Client: The target is the ribosomal N-acetyltransferase YdaF from Microbulbifer.

Target sequence: MNPDGFEGRLPEIPGDSLHLRWLEPADLPALRAIFGDPEIVRFMAVSCLHTDANAEAFLLSILEGFISGNLYQWGVEFQGEIVGTCTLAQIDRDNRRAELGFALARSFHGRGLMGRAVPLLLDFAFGRLGLHRIEADVDPRNLASLKLLEKLGFRHEGVLRDRWLEADGFQDSVMLGLLRREWRGHD

Starting minibinder sequence: MLSKKEKKEQEKWNEEFLKQLESLTALLDAGKMTEEQAERFKEVFKRLMDDDPDFRKIVEKHFEERN

In silico complex, binder last:
Amino acid sequence: MNPDGFEGRLPEIPGDSLHLRWLEPADLPALRAIFGDPEIVRFMAVSCLHTDANAEAFLLSILEGFISGNLYQWGVEFQGEIVGTCTLAQIDRDNRRAELGFALARSFHGRGLMGRAVPLLLDFAFGRLGLHRIEADVDPRNLASLKLLEKLGFRHEGVLRDRWLEADGFQDSVMLGLLRREWRGHD
Amino acid sequence: MLSKKEKKEQEKWNEEFLKQLESLTALLDAGKMTEEQAERFKEVFKRLMDDDPDFRKIVEKHFEERN
Repeated sequence: MNPDGFEGRLPEIPGDSLHLRWLEPADLPALRAIFGDPEIVRFMAVSCLHTDANAEAFLLSILEGFISGNLYQWGVEFQGEIVGTCTLAQIDRDNRRAELGFALARSFHGRGLMGRAVPLLLDFAFGRLGLHRIEADVDPRNLASLKLLEKLGFRHEGVLRDRWLEADGFQDSVMLGLLRREWRGHD
Repeated sequence: MLSKKEKKEQEKWNEEFLKQLESLTALLDAGKMTEEQAERFKEVFKRLMDDDPDFRKIVEKHFEERN
């Protein structure tokens, strides 16, 4: 049913201190807390979730992306709670590439959690999905994300000026990319 | 209770979700959902129609334009 042969849901991606798992309706309060926070969505191409119904619709969008195979979004579980998300978007199987996204609840910032979560997704993307290239589109003001991606080996590939029209005006995109052969010596 | 900025964001959200509804409906009609997924989709859609007049207006206008 899913283009990659997954049945009904994304598989869990285990890790040492946290893991990536399929999001369930019980996770709606966590999703609302993460994506209902304007500071979290400030640098993302995601509208802020203002109501419980918005959060339910967001989960349905995750289901749609899964079934079509165009967007895979995992919850990041830490200490029994969903604290963030990791996403492969714009999945292009013909060109073996996808775009990376991630978000972390504000109360969990500064603890290195995404530095542990994103590698799990990259291992899955380059291994299980057989992708060749992972891209990231980062607001230049999002210094924490830029530093994390550089630390993980992503390379700066340029700036797309005025790429997004947001509520506070046009925003640039810093474009970064990572190739499979550059990730932990895979080739 | 929504501020002017939040109301504009909600309107944008509703319009974007309308496009997703077309995709979700196509998946439902093609038998691509489990029973549980289909029931959840229908429940969320019903709640949005019942509880969000702006969303309801957008959906109703959409069907009028297609008919």

Consultant: All structures and binding outcomes here are computed predictions, and none is a laboratory measurement.

Client: The first step is E6Q in the binder. What does it do?

Consultant: E6, in helix 1, rests against H50 in a target loop. Predicted affinity is about the same with glutamine, so the starting design remains our reference. Q6 also lies against H50, which suggests that this contact does not need a negative charge.

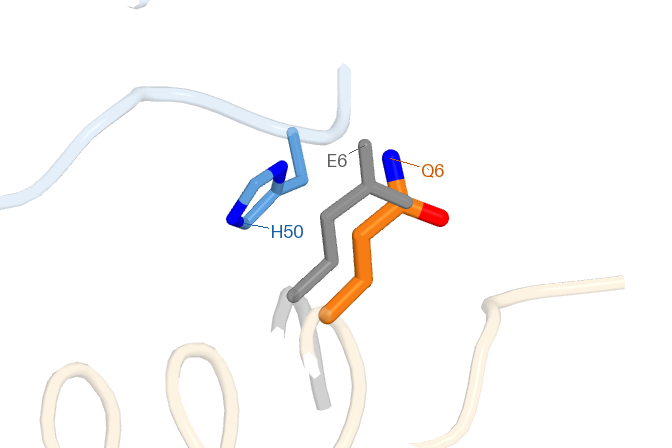
E6Q beside target H50, with the old side chain in gray, the new one in orange and the target residue in blue. Only one of the repeated predictions is pictured each time, with dashes for its possible hydrogen bonds; the discussion ignores those that don't recur across predictions.

Client: What about L48A, in helix 2?

Consultant: The leucine sits against A53 in a target helix. With alanine, predicted affinity is far higher, and this variant becomes the reference. A48 only grazes target A53 and E56, but elsewhere binder L24 reaches target L60, binder Q37 settles against target G8, and binder R40 forms a salt bridge with target E24. Some contacts go, including binder L2 with target H50. The leucine is probably too bulky here, and a smaller side chain lets the helices seat better.

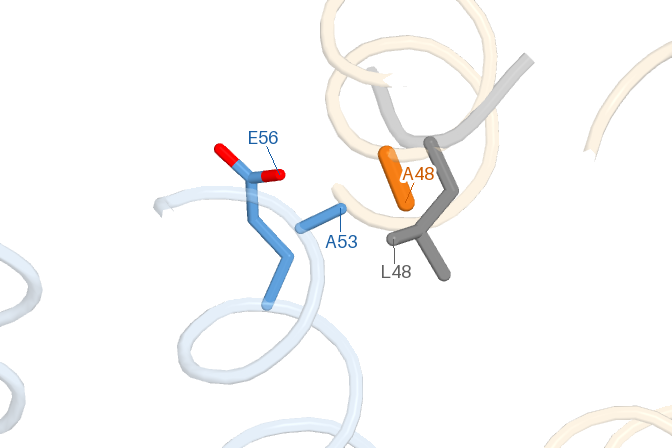
L48A with target A53 and E56, the old binder laid onto the new pose.

Client: With A48 in place, how does E43K fare?

Consultant: E43, in helix 2, has only a glancing contact with target P25. Reversing its charge makes predicted affinity far lower, and the mutation is dropped. K43 finds no lasting partner. Binder R40 loses its salt bridge to target E24 and meets L59, while binder Q20 and Q37 lose their packing against target S61 and G8. A positive charge one turn from both R40 and R47 may disturb those binder arginines.

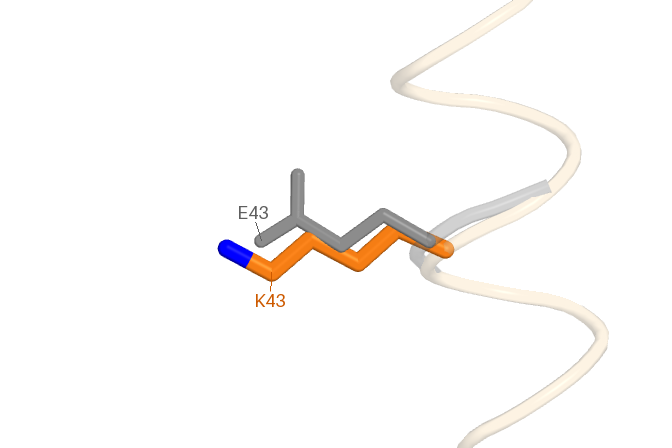
E43K, with the old binder laid onto the new pose and no target residue near enough to draw.

Client: And Q20T?

Consultant: Q20 lies in helix 1, against L60 and S61 of the target helix. Predicted affinity is higher with threonine, making Q20T/L48A the reference. T20 keeps both contacts, while binder S23 gains packing against target E64 and binder L24 against target L63. Binder R47 and D51 lose some contact with target E56 and D52. The shorter side chain plausibly lets this stretch of helix 1 fit more snugly.

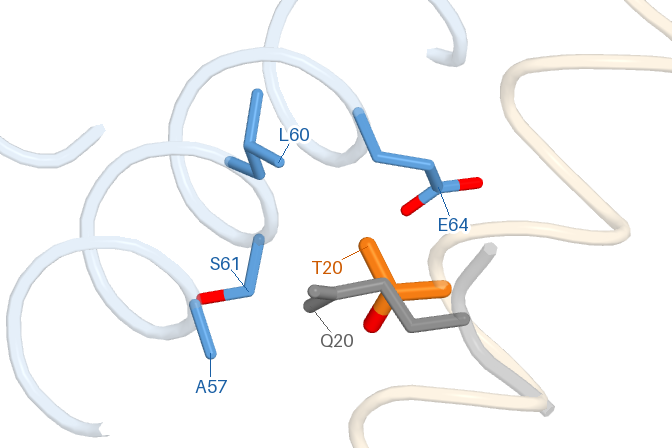
Q20T among target A57, L60, S61 and E64.

Client: What happens with A48L, now that T20 is present?

Consultant: In the reference, the backbone of A48 makes a hydrogen bond to target E56. Restoring leucine gives far lower predicted affinity, so alanine stays. L48 leans on target A53 in place of that bond, and binder T20, L24 and Q37 lose their packing against target L60, L63 and G8, respectively. This agrees with the earlier step: bulk at position 48 seems to unsettle contacts well along the interface.

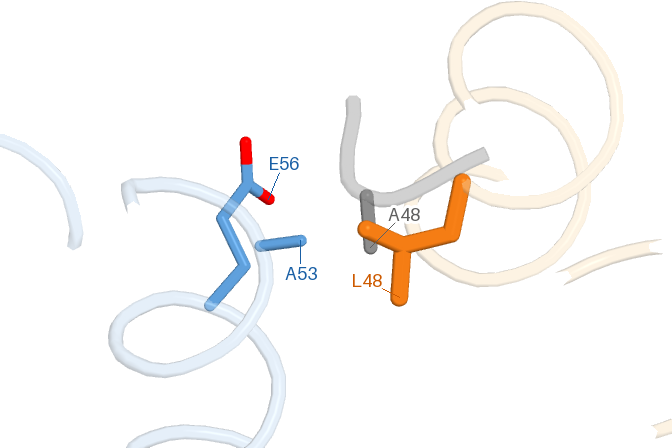
A48L next to target A53 and E56.

Client: How about F63D, in helix 3?

Consultant: Binder F63 has no persistent contact with the target. Predicted affinity hardly moves, and the reference stands. The aspartate makes no such contact either, which probably explains why so drastic a change in chemistry matters so little.

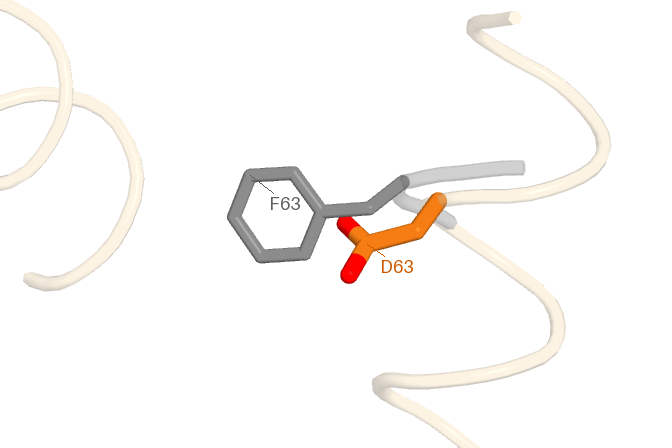
F63D, with no target residue close enough to show.

Client: Back at position 6, what does E6H do?

Consultant: In the current reference, E6 just brushes target H50. Histidine leaves predicted affinity essentially unchanged and is not carried forward. H6 does settle against H50, but with glutamate, glutamine and histidine behaving alike, this contact appears to contribute little.

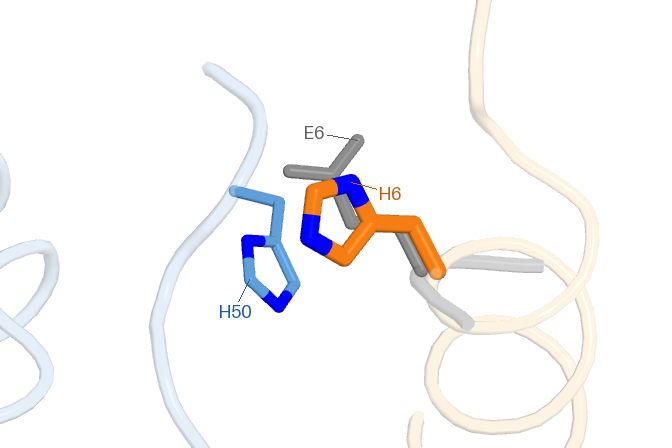
E6H alongside target H50.

Client: The next step is R47F. What comes of it?

Consultant: R47, in helix 2, forms a salt bridge with target E56. Predicted affinity is far lower with phenylalanine, so the reference keeps arginine. The ring lies against target P25 and L28. Binder W13 gains contacts with target V46 and S47, but binder Q37 trades its packing on target G8 and L63 for a backbone bond to E7, and binder R40 leaves target P25. Either the missing salt bridge or a rearrangement around the ring could be responsible; this step alone cannot separate them.

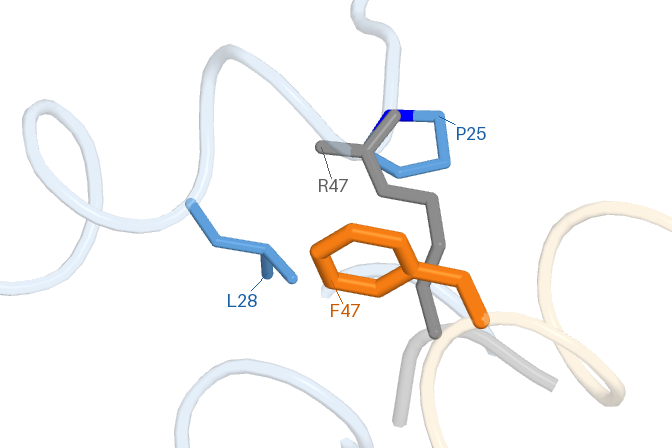
R47F with target P25 and L28, the old binder laid onto the new pose.

Client: And R47Q at the same position?

Consultant: This also removes the charge that pairs with target E56. Predicted affinity stays about level, with no change of reference. Q47 rests against E56, as does binder A48. The salt bridge therefore looks dispensable, which points to the rigid, bulky ring as the likelier trouble with phenylalanine.

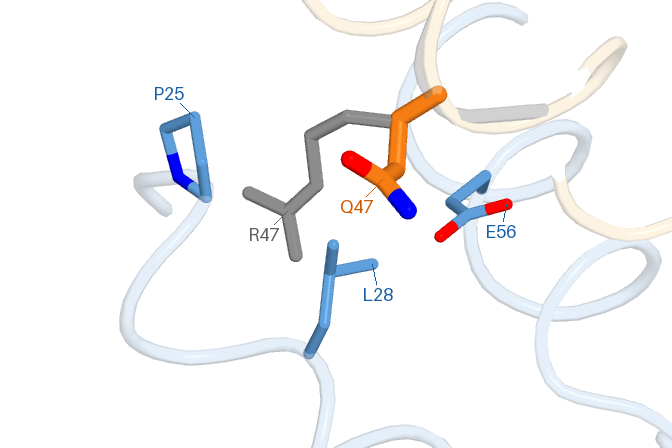
R47Q near target P25, L28 and E56.

Client: What does the binder mutation D52Y do?

Consultant: Binder D52 sits in the loop after helix 2, in faint contact with target A53. Tyrosine brings a much lower predicted affinity and is set aside. It presses against A53, while binder A48 loses its backbone hydrogen bond to target E56 and binder Q37 its packing against target G8. Binder D51 does escape the like charge of target D52, but that seems too little to compensate. As with leucine at 48, a large group near target A53 may prop the binder away.

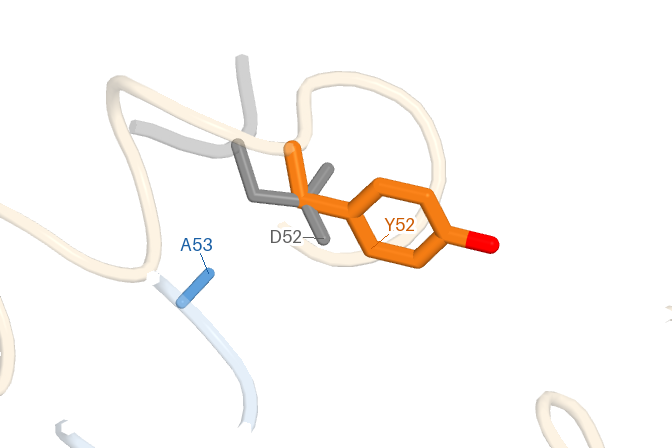
D52Y beside target A53.

Client: What if position 47 is trimmed, with R47A?

Consultant: Again the starting point is arginine paired with target E56. There is no appreciable change in predicted affinity, and the reference holds. A47 still touches E56, without a salt bridge. Since both alanine and glutamine are tolerated, neither length nor positive charge appears necessary here.

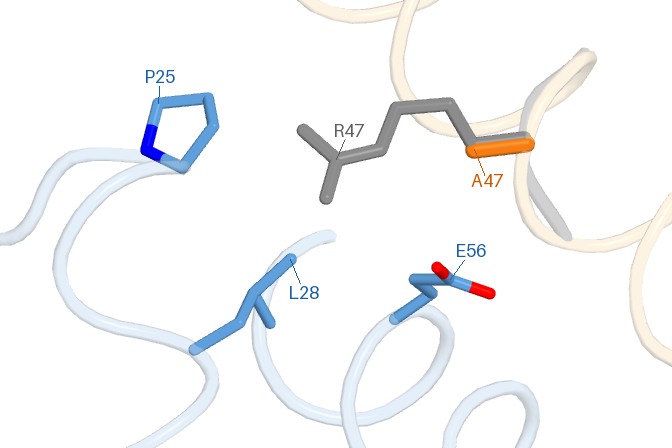
R47A with target P25, L28 and E56.

Client: How does K32V turn out?

Consultant: K32, in the loop between helices 1 and 2, skims target M1 and I67. Predicted affinity is far lower for the valine variant, which is not kept. V32 nestles against target G8, F66 and I67, and the binder shifts its pose. New contacts appear early in helix 1, such as binder K5 with target A167, but binder T20 loses target S61 and binder L24 loses target L60 and L63. The new hydrophobic contact seems to come at the expense of the central ones.

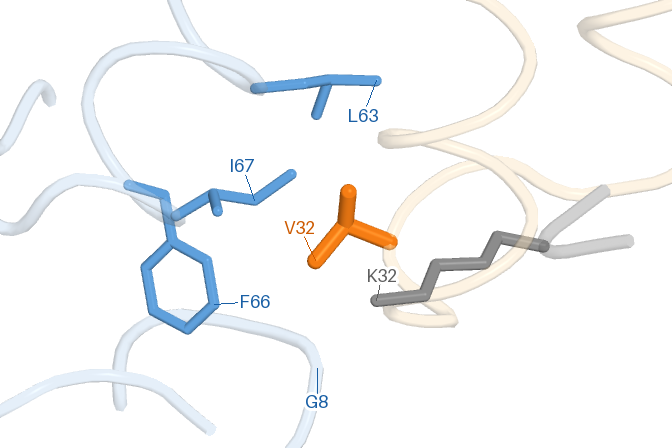
K32V with target G8, L63, F66 and I67, the old binder laid onto the new pose.

Client: And isoleucine there, K32I?

Consultant: It replaces the same lysine at the fringe of target M1 and I67. Here too predicted affinity is far lower, so K32 stays. I32 contacts target G8, L63, F66 and I67, while binder R40 loses target E24 and P25 and binder R47 loses its salt bridge to target E56. Both branched hydrophobic residues may draw the loop toward this patch and strain the fit elsewhere. Extra contact at one residue need not improve the whole interface.

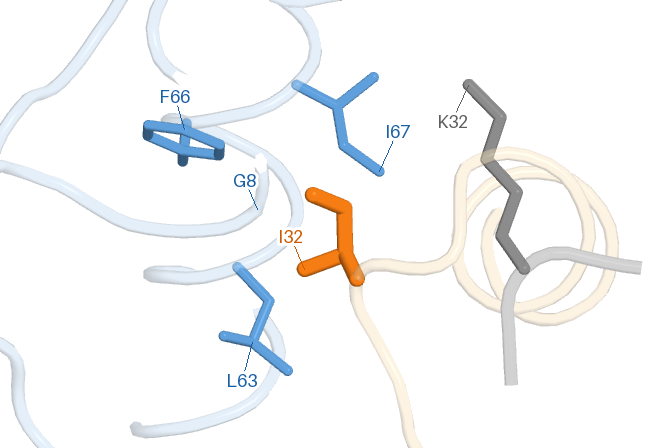
K32I with target G8, L63, F66 and I67, the old binder overlaid on the new pose.

Client: What about E9D, in helix 1?

Consultant: E9 makes a hydrogen bond to target H50. The shorter acid gives much the same predicted affinity, and the reference is unchanged. D9 keeps the bond and lies against target S47 and H50, while binder W13 adds contacts with target V46 and the backbone of S47. Either acid apparently serves, and the additions bring no clear benefit.

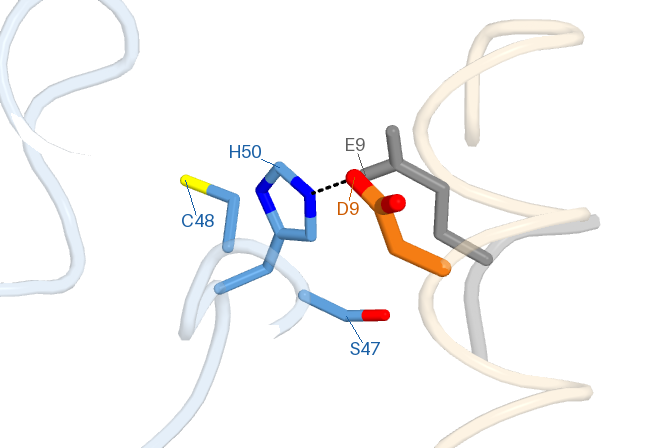
E9D near target S47, C48 and H50.

Client: What is the effect of T25E?

Consultant: T25 is in helix 1 but does not engage the target in any sustained way. Predicted affinity is comparable with glutamate, so threonine remains. E25 also lacks a partner, and although binder R47 gains some packing against target E56, the added charge probably lies too far from the target to matter.

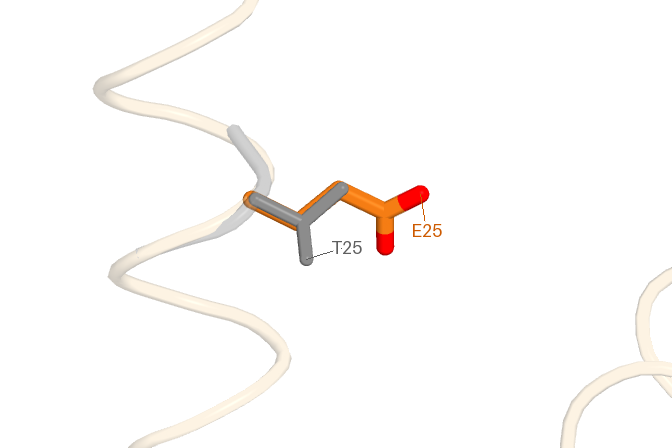
T25E, with no target residue within drawing distance.

Client: And L27Y?

Consultant: L27, late in helix 1, rests on target I67. Tyrosine leaves predicted affinity roughly where it is and is not adopted. Y27 keeps the I67 contact and both touches and hydrogen-bonds to target E64, while binder S23 loses its own bond to E64. One hydrogen bond replaces another, which may be why the result is even.

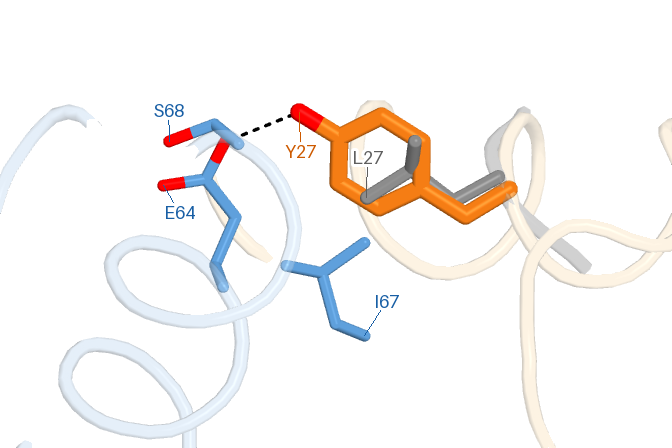
L27Y beside target E64, I67 and S68.

Client: How does R40M compare with the reference?

Consultant: R40, in helix 2, has a salt bridge to target E24 and lies against P25. The two designs are about equal in predicted affinity, so arginine is retained. M40 fits among target W22, P25, L59 and L63, and binder E43 and V44 also reach P25, although binder T20 loses target S61 and binder F41 loses target L60. Hydrophobic packing plausibly makes up for the lost charge pair.

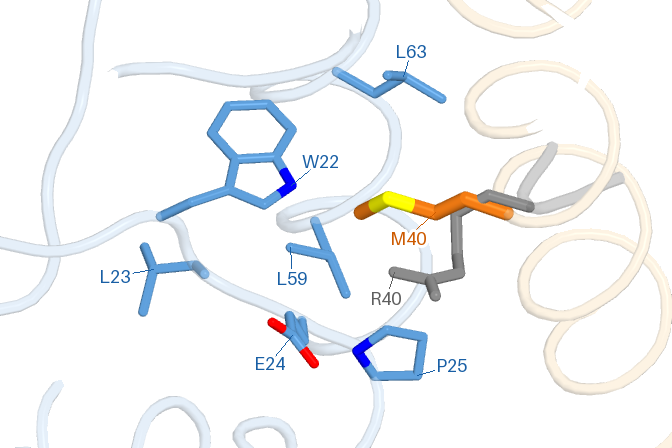
R40M among target W22, L23, E24, P25, L59 and L63.

Client: What does L24K do?

Consultant: L24, in helix 1, sits against target L60, L63 and E64. Predicted affinity is far lower with lysine, and leucine stays. The variant cannot be placed reliably on the target, so there are no new contacts to describe. A likely cause is the cost of burying a charge against the target's leucines, even with E64 nearby.

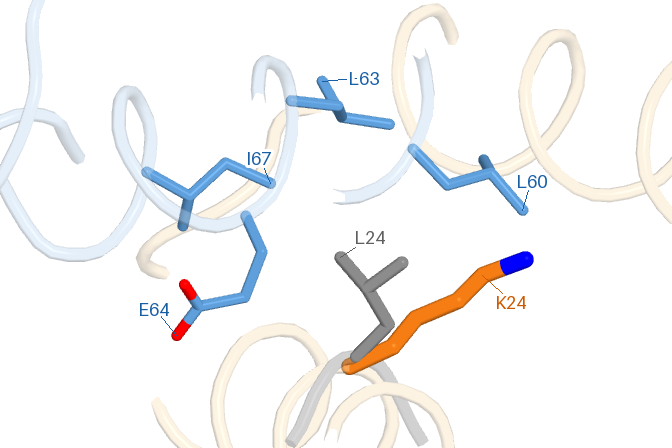
L24K laid onto the earlier design's pose, with target L60, L63, E64 and I67.

Client: Which design ranks highest overall?

Consultant: It is Q20T/L48A, with a confidently modelled interface and far higher predicted affinity than the start.

Its sequence is: MLSKKEKKEQEKWNEEFLKTLESLTALLDAGKMTEEQAERFKEVFKRAMDDDPDFRKIVEKHFEERN

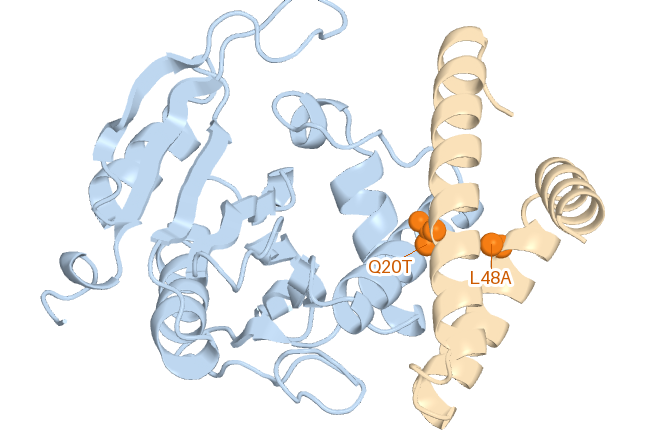
The whole final complex, with the target in pale blue, the binder in pale orange and the Q20T/L48A side chains as orange spheres.

Client: So what does this target want from a binder?

Consultant: The predictions favor a hydrophobic face along the target helix from A53 to I67. Binder F17, L24, F41 and V44 gather around target L60, binder L27 and M33 cover target I67, and binder W13 lies against target S47, L49, N54, A57 and F58. Of these, only positions 24 and 27 are varied: 24 appears to need a nonpolar side chain, while 27 also accepts tyrosine. The other roles are inferred from contacts alone.

Polar contacts surround that face, with binder E9, S23, E36 and Q37 meeting target H50, E64, R9 and the backbone of G8, respectively. Either acid suits binder position 9. The arginine salt bridges look replaceable, by methionine at 40 and by glutamine or alanine at 47.

The predicted gains come from smaller side chains facing the target helix: alanine at binder position 48 above all, and threonine at 20. The predictions disfavor bulk at 48 or 52, phenylalanine at 47, valine or isoleucine at 32, and lysine at 24 or 43.